Student: On one loop of the bacterial co-chaperonin GroES sits an arginine, right beside a lysine, and an antibody Fv is modelled against it. Here are the sequences.

Target: MNLTPLRDRVILEPKVDEAKSKGGVILPETASKERPHEGTVLAIGTGRRNAKGDVIPMQVRKGDSVIFSEYAGTEIEIEGKKHIIVKEDDILAVL

Starting Fv: VH: QVQLVESGGGVVQPGRSLRLSCAASGFTLSKYETHWVRQTTGKGLEWVAIIAYGNDRKYYADSVKGRLTISRDNSKNTLYLQMNSLRVEDTALYYCARDEIEGGYNTDAMDIWGQGTMVTVSS VL: DIQMTQSPSTLSASVGDRVTITCRASQSVYDDLAWYQQKPGKAPNLLIYKASTLQSGVPSRFSGSGSGTEFTLTISSLQPDDFATYYCQQYMYRFTFGQGTRVEIK

Predicted complex (target, then binder):
């Protein structure tokens, strides 16, 4: 994959057929509009900087299964497949 | 110059414990992702555990969860594998390995390996 | 979990031969694939990462290709030092090694 997320961005591979997580956990705090989506973290940015210029470490790692807000992020196509770029804050939980 | 050296292997009975060490020289261990990988003639290479760069999050293969624990002592520049409730199927040559940093990710392939330390679990 | 299957399991070849080893993933691992060489009594040695990028110090007779689910390691002209076991490894979804391919002298 030739995309490098900037700052706190994360590239996700969405899970197909995820009306409900197969064998996973559905969080009761789902956003009021829709159910959360599951995805796999494929790439992460180096992290945001705080006011002092220090890099804040990312809380997710490549290969993590995560739950994220349905309307979060920007859809992109990589290698003919749908992907989503989100901010770290749009990731609700690591499974 | 850059080197990883494992130690602490031996012969133990099932149900016992063992602690492996991996001493790093020529680089700072906490600036890389580091792994334990084991090898047998029957299963070949099998990844065991990683301690991630940045947040020090620890991940394990399903076969070892709850029994093996990866840790790092930064003052000694040493990676550890605490092995509890050992089983015969844990018999293997255990390597530690370092991930190469690429573009802000510490998730590249393992570019530096130790020589391995042998763990034999038998009655 | 991702299964990594190498083919062939054993390969007999002569010095100077072109050798091709394949690695198949049970699902796409994009280009997050490495190849390692291991000689008896030694640790694995990284040859190729990111499917096709040659590690520093590795001879140019080694090359890698592929993406997604199918990958190939090629040795363009086999040398005596190349008789070893070769492993592929995916690193997109944690870490999985192939079962290995032993390259033997014919």
């Amino acid at each position: 994959m030739n995309l490098t997320p900037l700052r706190d961005r994360v590239i996700l591979e969405p899970k197909v057929d995820e009306a409900k997580s197969k064998g996973g956990v559905i969080l009761p705090e789902t956003a009021s509009k829709e159910r959360p989506h599951e995805g796999t973290v494929l790439a992460i940015g180096t992290g945001r900087r705080n006011a002092k210029g220090d890099v804040i470490p990312m809380q997710v790692r490549k290969g993590d299964s995560v739950i994220f807000s349905e309307y979060a992020g920007t859809e992109i196509e990589i290698e003919g497949k749908k992907h989503i770029i989100v901010k770290e804050d749009d990731i609700l939980a690591v499974l | 110059q850059v080197q990883l050296v494992e130690s602490g292997g031996g012969v133990v009975q099932p149900g016992r414990s063992l602690r492996l060490s991996c001493a790093a020289s020529g680089f700072t261990l906490s600036k890389y992702e580091t792994h334990w990988v084991r090898q047998t003639t029957g299963k070949g290479l099998e990844w065991v555990a990683i301690i991630a760069y940045g947040n020090d999050r620890k991940y394990y293969a399903d076969s070892v969860k709850g029994r093996l624990t990866i840790s790092r002592d930064n003052s000694k520049n040493t990676l550890y594998l605490q092995m509890n409730s050992l089983r015969v199927e844990d018999t293997a040559l255990y390597y530690c390995a370092r991930d190469e940093i690429e573009g802000g990710y510490n998730t590249d392939a393992m570019d530096i390996w130790g020589q391995g330390t042998m763990v034999t679990v038998s009655s | 979990d991702i299964q990594m299957t190498q083919s062939p399991s054993t390969l007999s070849a002569s010095v100077g031969d072109r050798v091709t080893i394949t690695c198949r993933a049970s699902q796409s691992v994009y280009d997050d694939l490495a190849w390692y060489q291991q000689k008896p009594g030694k640790a694995p040695n990284l040859l190729i990462y990111k499917a096709s990028t040659l590690q520093s110090g590795v001879p140019s007779r080694f090359s890698g290709s592929g993406s997604g689910t199918e990958f190939t390691l090629t040795i363009s002209s086999l040398q005596p030092d190349d008789f070893a076991t070769y492993y592929c490894q995916q690193y997109m979804y944690r870490f999985t090694f192939g079962q290995g391919t032993r390259v033997e002298i014919k």

What holds them together?

Tutor: Every structure and binding outcome here is a computer prediction, not a measurement. H: and L: mark the antibody's heavy and light chains, each numbered sequentially; residues without a prefix are the target's.

That arginine, Arg61, forms a salt bridge with H:Glu33 and rests against H:Ala52 and H:Tyr59. Lys62 pairs with L:Asp32, and Asp64 with L:Arg94. H:Tyr105 leans on Ile44, while L:Tyr30, L:Met92 and L:Tyr93 gather around Leu42. This design is our first baseline, and each variant is built on the baseline of the moment.

Student: What happens with H:G103S, H:Y105S, L:R94S and L:F95Y?

Tutor: The variant scores below the baseline. The Fv adopts another pose, with H:Ser103 against Ala51 and L:Tyr95 reaching Leu6 and Arg7. The small serines replacing H:Tyr105 and L:Arg94 preserve neither the Ile44 packing nor the Asp64 salt bridge, which may explain the drop.

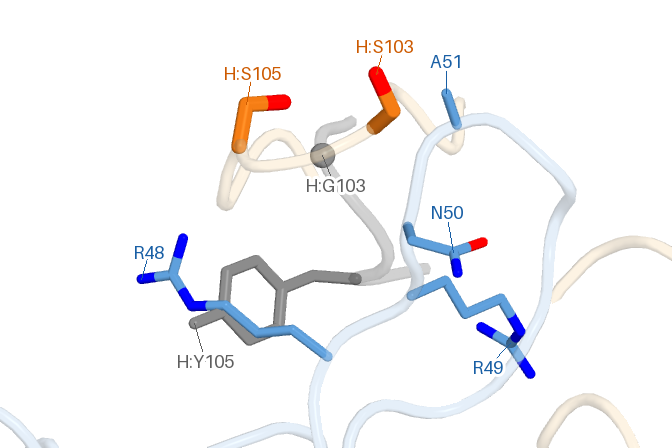
H:Y105S and H:G103S near Arg48, Arg49 and Ala51, with the old binder overlaid on the new pose; old side chains are gray, new ones orange and target residues blue. Here and below, any dashes link polar atoms that lie close in one sampled model; the text goes by what most predictions agree on, which may be fewer bonds.

Student: And L:Y30L alone, in CDR-L1?

Tutor: It is expected to be a weaker binder. Tyrosine hydrogen-bonds to Glu13 and His83 while packing on Leu42. Leucine finds Met1 and Ile78 and keeps Glu79, but has neither ring nor hydroxyl, and contacts gained elsewhere apparently don't compensate.

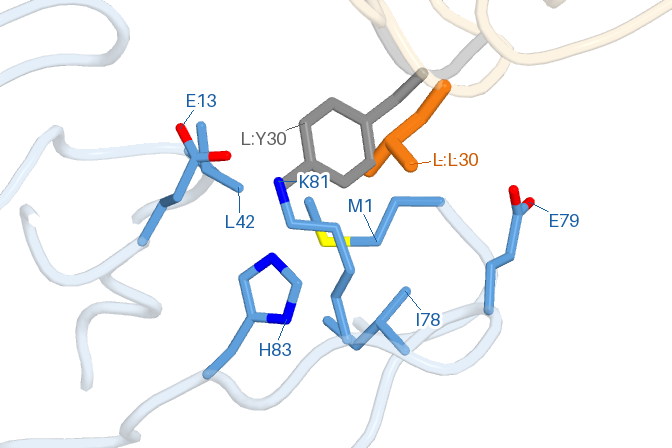
L:Y30L among Glu13, Leu42, Ile78, Glu79 and His83.

Student: How about H:I50L, H:R57E, L:D31S and L:F95V?

Tutor: That scores far below the baseline, and no reliable complex emerges. L:Asp31 had bonded to the Met1 backbone; the others only grazed the target. Reversing the charge of H:Arg57 near acidic Asp64 could hurt, but the edits can't be separated.

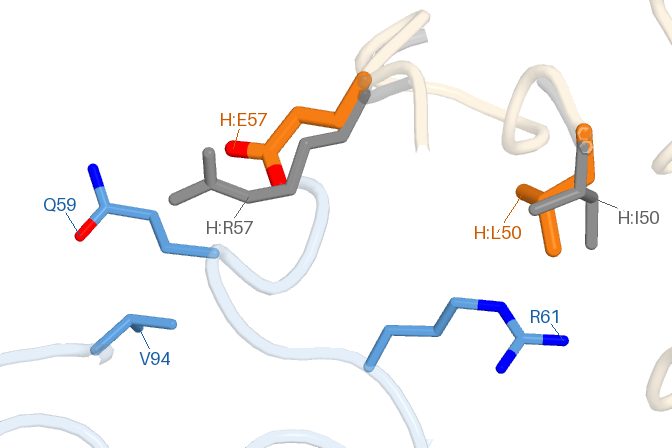
H:R57E and H:I50L near Gln59, Arg61 and Val94, with the variant superimposed on the earlier pose.

Student: Suppose we combine H:G54D, H:Y59N, H:Y105D and L:Y91F.

Tutor: The score is about level with the baseline. Both heavy-chain tyrosines give up their contacts, with Arg61, Asp64 and Ile44, and the Fv settles differently, bonding to Arg9 through the L:Phe91 backbone. A tie in another pose says little about the original one.

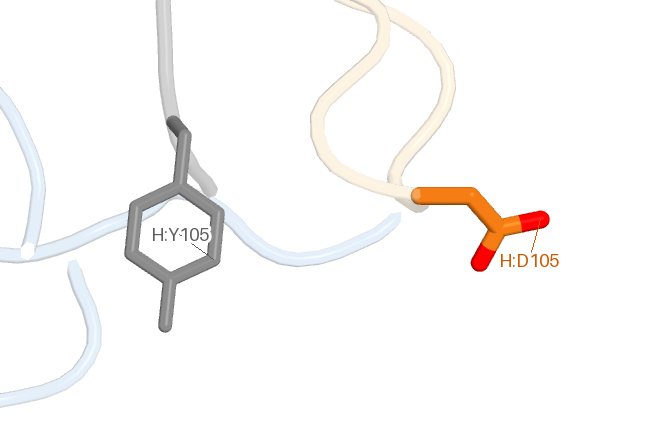
H:Y105D, with the old binder overlaid on the new pose and no target residue close enough to draw.

Student: What about H:A52T, H:G54V, H:Y105P and L:Y93R?

Tutor: This variant scores above the baseline and replaces it. In CDR-H2, H:Val54 packs on Pro57, which glycine only brushed, while H:Thr52 eases off Arg61. In CDR-H3, proline keeps the Ile44 contact and may stiffen the loop, and neighboring H:Asn106 gains Ala43. L:Arg93 trades the tyrosine's contacts with Glu13, Thr40 and Leu42 for a hydrogen bond to Ser65. The credit belongs to the set.

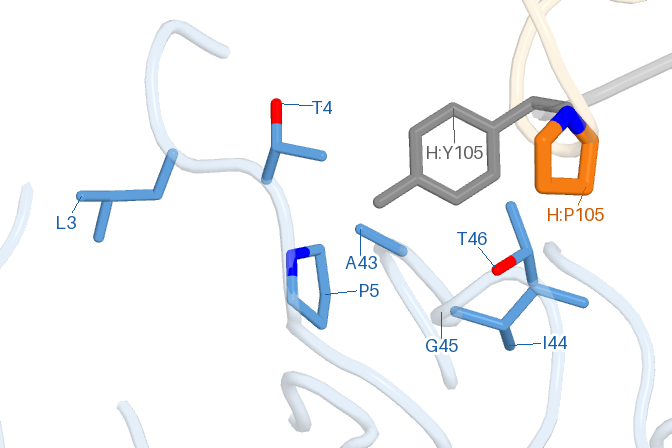
H:Y105P beside Ala43, Ile44, Gly45 and Thr46.

Student: From there, H:V54P, H:P105Y, L:T53S and L:R93I?

Tutor: A much weaker binder is expected. The pose changes: H:Pro54 meets Val55, L:Ile93 swaps the Ser65 bond for packing on Thr74 and Ile85, and the restored tyrosine fails to recover Ile44. L:Ser53, like the threonine, makes no lasting contact. Rewriting most of the newly adopted positions seems to unsettle the fit.

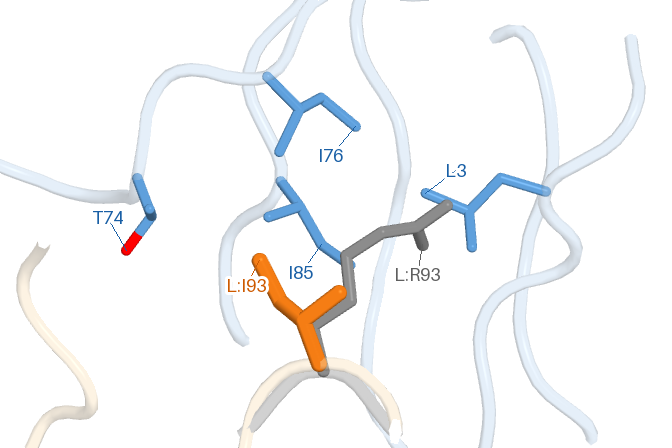
L:R93I near Thr74, Ile76 and Ile85, with the old binder overlaid on the new pose.

Student: How does L:Y30L fare on this baseline?

Tutor: It scores below it. Tyrosine spans Met1, Leu42, Glu79 and His83 and bonds to Glu13 and His83; leucine retains only Glu79. The same result on two backgrounds suggests this patch prefers a large ring with a polar tip.

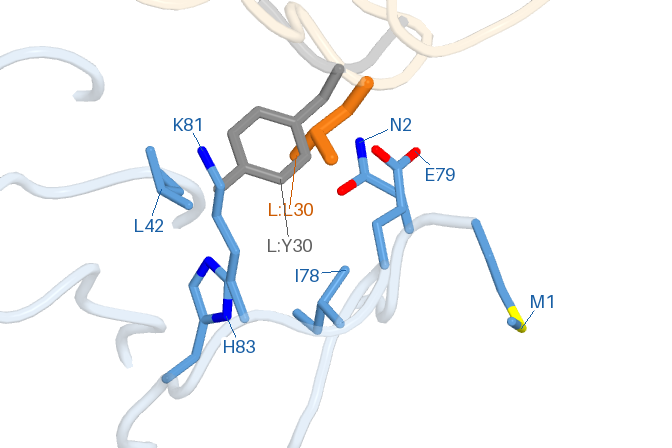
L:Y30L with Met1, Leu42, Glu79 and His83.

Student: What do H:E33D, H:E100A, H:T107V and L:Y91D do?

Tutor: They give what is expected to be a stronger binder, so all are carried forward. In CDR-L3, L:Tyr91 scarcely reached Lys62, whereas aspartate forms a salt bridge with it, plus a hydrogen bond through its own backbone. The shorter H:Asp33 still pairs with Arg61, H:Val107 grazes Lys62, and H:Ala100 stays off the target. An extra acid facing this basic loop is a plausible cause, though no variant isolates it.

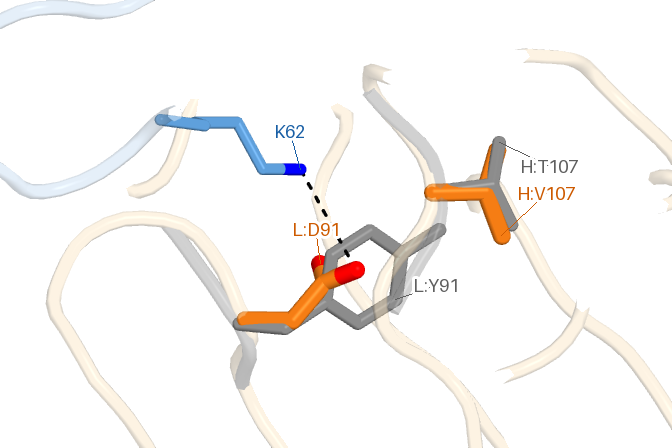
L:Y91D and H:T107V around Lys62.

Student: And L:D31I, at the target's N-terminus?

Tutor: It scores much the same, so the baseline stays. Isoleucine loses the aspartate's hydrogen bond to the Met1 backbone but packs on Met1 and Asn2, and L:Asp32 picks up that backbone instead. L:Tyr30 also loses its Glu13 bond, with no net penalty.

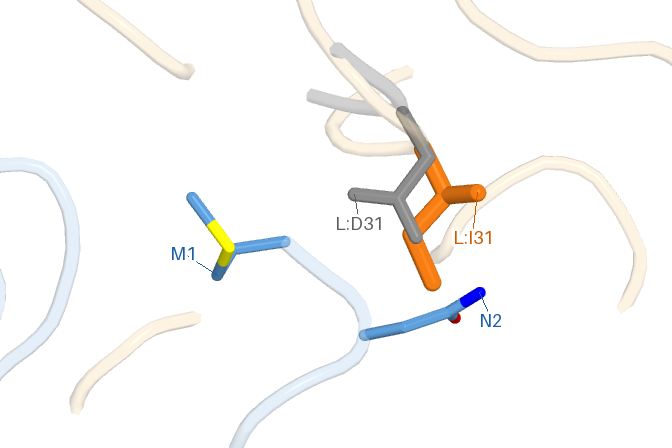
L:D31I beside Met1 and Asn2.

Student: Take H:T52L, L:Y30W, L:R94K and L:F95L.

Tutor: Together they score far below the baseline. H:Leu52 packs on Arg61, but L:Leu95 drifts off it. Tryptophan covers Leu42, Ile78 and His83 without the tyrosine's hydrogen bonds. L:Lys94 keeps the positive charge yet loses both Asp64 and the Gly63 backbone, perhaps because it lacks arginine's forked tip. Chemically similar residues need not make the same contacts.

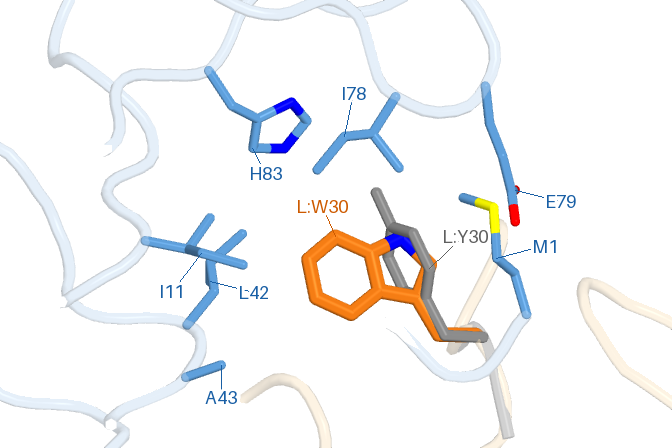
L:Y30W near Leu42, Ile78 and His83, with the old binder overlaid on the new pose.

Student: What about L:S28A?

Tutor: The score hardly moves, and serine stays. Its hydrogen bond to Glu79 disappears with the hydroxyl, so that bond probably adds little; at an interface's edge, water can often substitute.

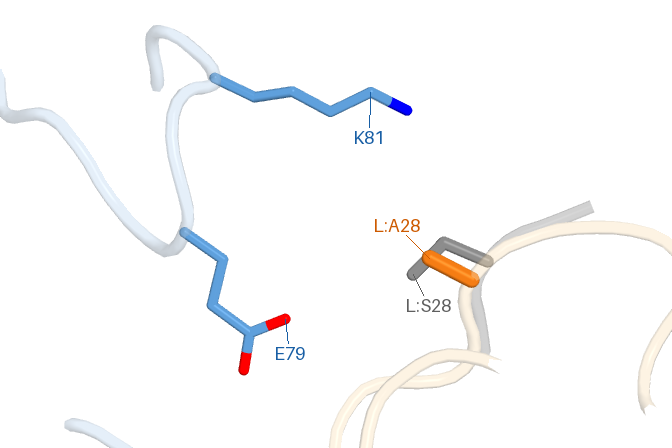
L:S28A near Glu79 and Lys81.

Student: How do H:R57T, H:D108E, L:Y30L and L:D31P turn out?

Tutor: This is expected to be a far weaker binder, with no dependable pose to inspect. In the baseline, H:Arg57 bonds to Asp64 and the Gln59 backbone, H:Asp108 pairs with Arg61, and the CDR-L1 pair covers Met1 and its surroundings. Several anchors change at once, and only L:Y30L is known to lower the score by itself.

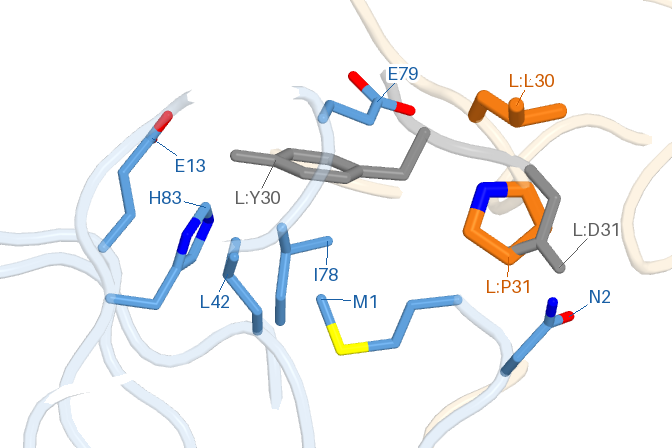
L:Y30L and L:D31P near Met1, Leu42 and His83, with the variant superimposed on the earlier pose.

Student: And L:M92F, in CDR-L3?

Tutor: It scores below the baseline. Both side chains pack on Leu42, but with phenylalanine, L:Tyr30 loses Ile78 and the hydrogen bonds to Gln59 and Glu79 vanish. A rigid ring may nudge the Fv where flexible methionine adapts.

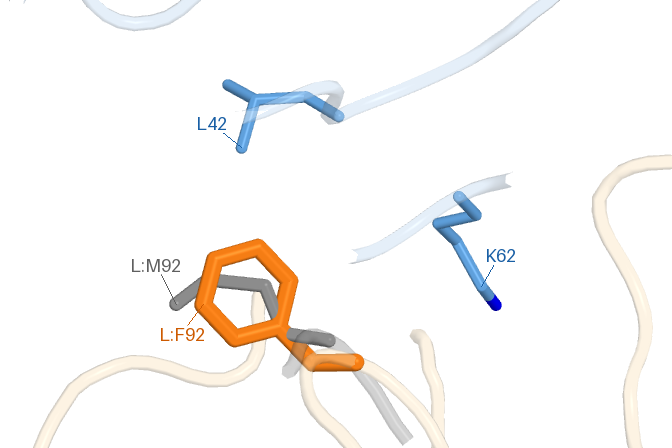
L:M92F with Leu42 and Lys62.

Student: Consider H:P105D, L:D91N, L:R94S and L:F95V.

Tutor: The score falls far below the baseline, and the Fv can't be placed with confidence. The edits put a charge where proline met Ile44 and Thr46, remove the charges that paired with Lys62 and Asp64, and shrink a residue skimming Arg61. Any of these could contribute.

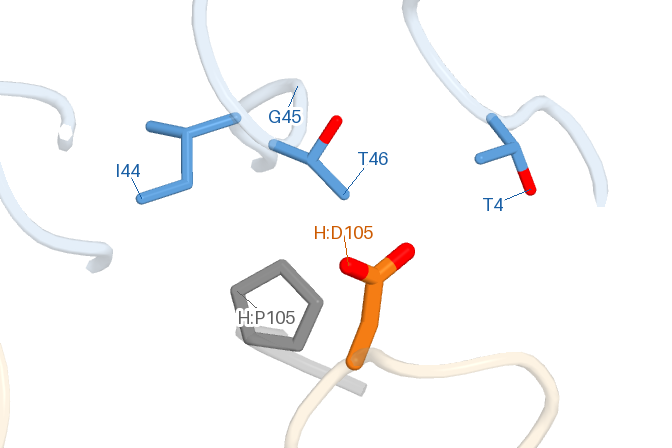
H:P105D near Thr4, Ile44 and Thr46.

Student: What comes of H:I50P, H:Y59G, H:D108W and L:R94E?

Tutor: A weaker binder is expected. H:Trp108 packs on Arg61 but cannot replace the aspartate's salt bridge. H:Gly59 and L:Glu94 both abandon Asp64, which glutamate would tend to repel, and H:Pro50 loses a faint touch on Arg61. New bonds to the Met1 backbone don't appear to offset this.

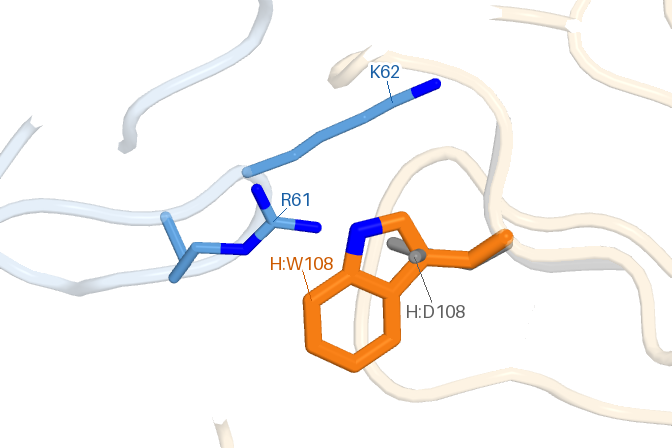
H:D108W beside Arg61 and Lys62.

Student: How about H:N55L, in CDR-H2?

Tutor: It roughly ties with the baseline and isn't kept. Asparagine hydrogen-bonds to Gln59, and leucine packs against it instead. Glutamine offers both an amide and a short hydrocarbon stretch, so either partner seems acceptable.

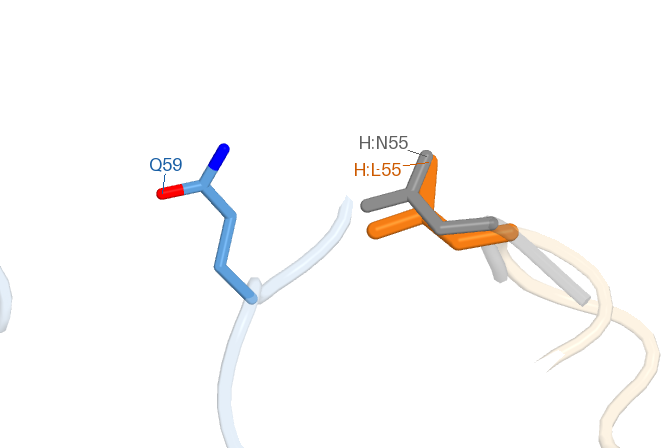
H:N55L next to Gln59.

Student: And H:G103L, in CDR-H3?

Tutor: It scores above the baseline and is kept. Neither residue holds a steady target contact, so there is no direct explanation; replacing glycine may restrict the loop. Elsewhere, L:Asp32 and L:Lys50 bond to the Met1 backbone, L:Lys50 no longer crowds the like-charged Lys62, and L:Tyr30 releases Glu13. Similar shifts occur in variants that don't improve, so they are unlikely to be the whole story.

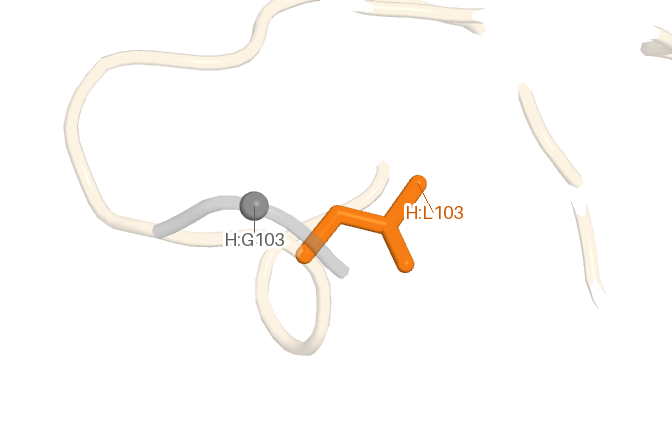
H:G103L, with no target residue close enough to draw.

Student: Which design comes out best overall?

Tutor: That one, which scores far above the start and has a confidently predicted interface. It carries H:E33D, H:A52T, H:G54V, H:E100A, H:G103L, H:Y105P, H:T107V, L:Y91D and L:Y93R.

Its sequence is: VH: QVQLVESGGGVVQPGRSLRLSCAASGFTLSKYDTHWVRQTTGKGLEWVAIITYVNDRKYYADSVKGRLTISRDNSKNTLYLQMNSLRVEDTALYYCARDAIELGPNVDAMDIWGQGTMVTVSS VL: DIQMTQSPSTLSASVGDRVTITCRASQSVYDDLAWYQQKPGKAPNLLIYKASTLQSGVPSRFSGSGSGTEFTLTISSLQPDDFATYYCQQDMRRFTFGQGTRVEIK

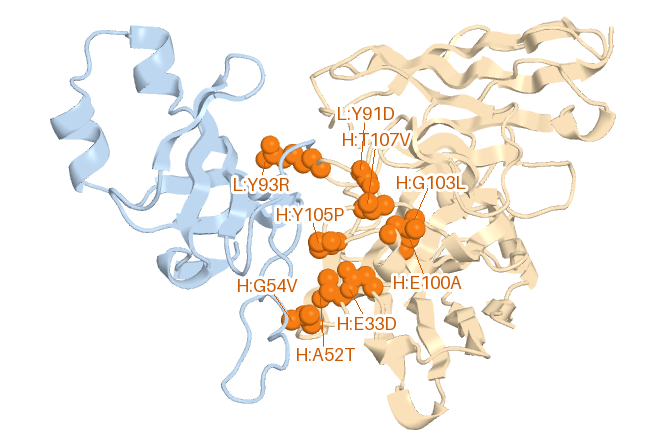
The whole final complex, with the target pale blue, the binder pale orange and side chains that differ from the start as orange spheres.

Student: So what does this target want from a binder?

Tutor: The predictions favor acids around its basic loop: H:Asp33, H:Asp99 and H:Asp108 for Arg61, and L:Asp32 and L:Asp91 for Lys62. Asp64 takes a positive partner and a hydrogen-bond donor, here H:Arg57 and H:Tyr59. The nonpolar surface suits L:Tyr30 across Leu42, Ile78 and His83, flexible L:Met92 on Leu42, and compact H:Pro105 on Ile44. Leucine is preferred to glycine at H:103, although it sits off the target, while L:28, L:31 and H:55 tolerate the nonpolar replacements tried.

The predictions most clearly disfavor leucine at L:30 and phenylalanine at L:92. They also argue against stripping charged partners from Arg61, Lys62 and Asp64, though that evidence comes from combined edits. The same caution applies to L:Arg94: every variant replacing it scores lower, yet it is not among the final design's main contacts.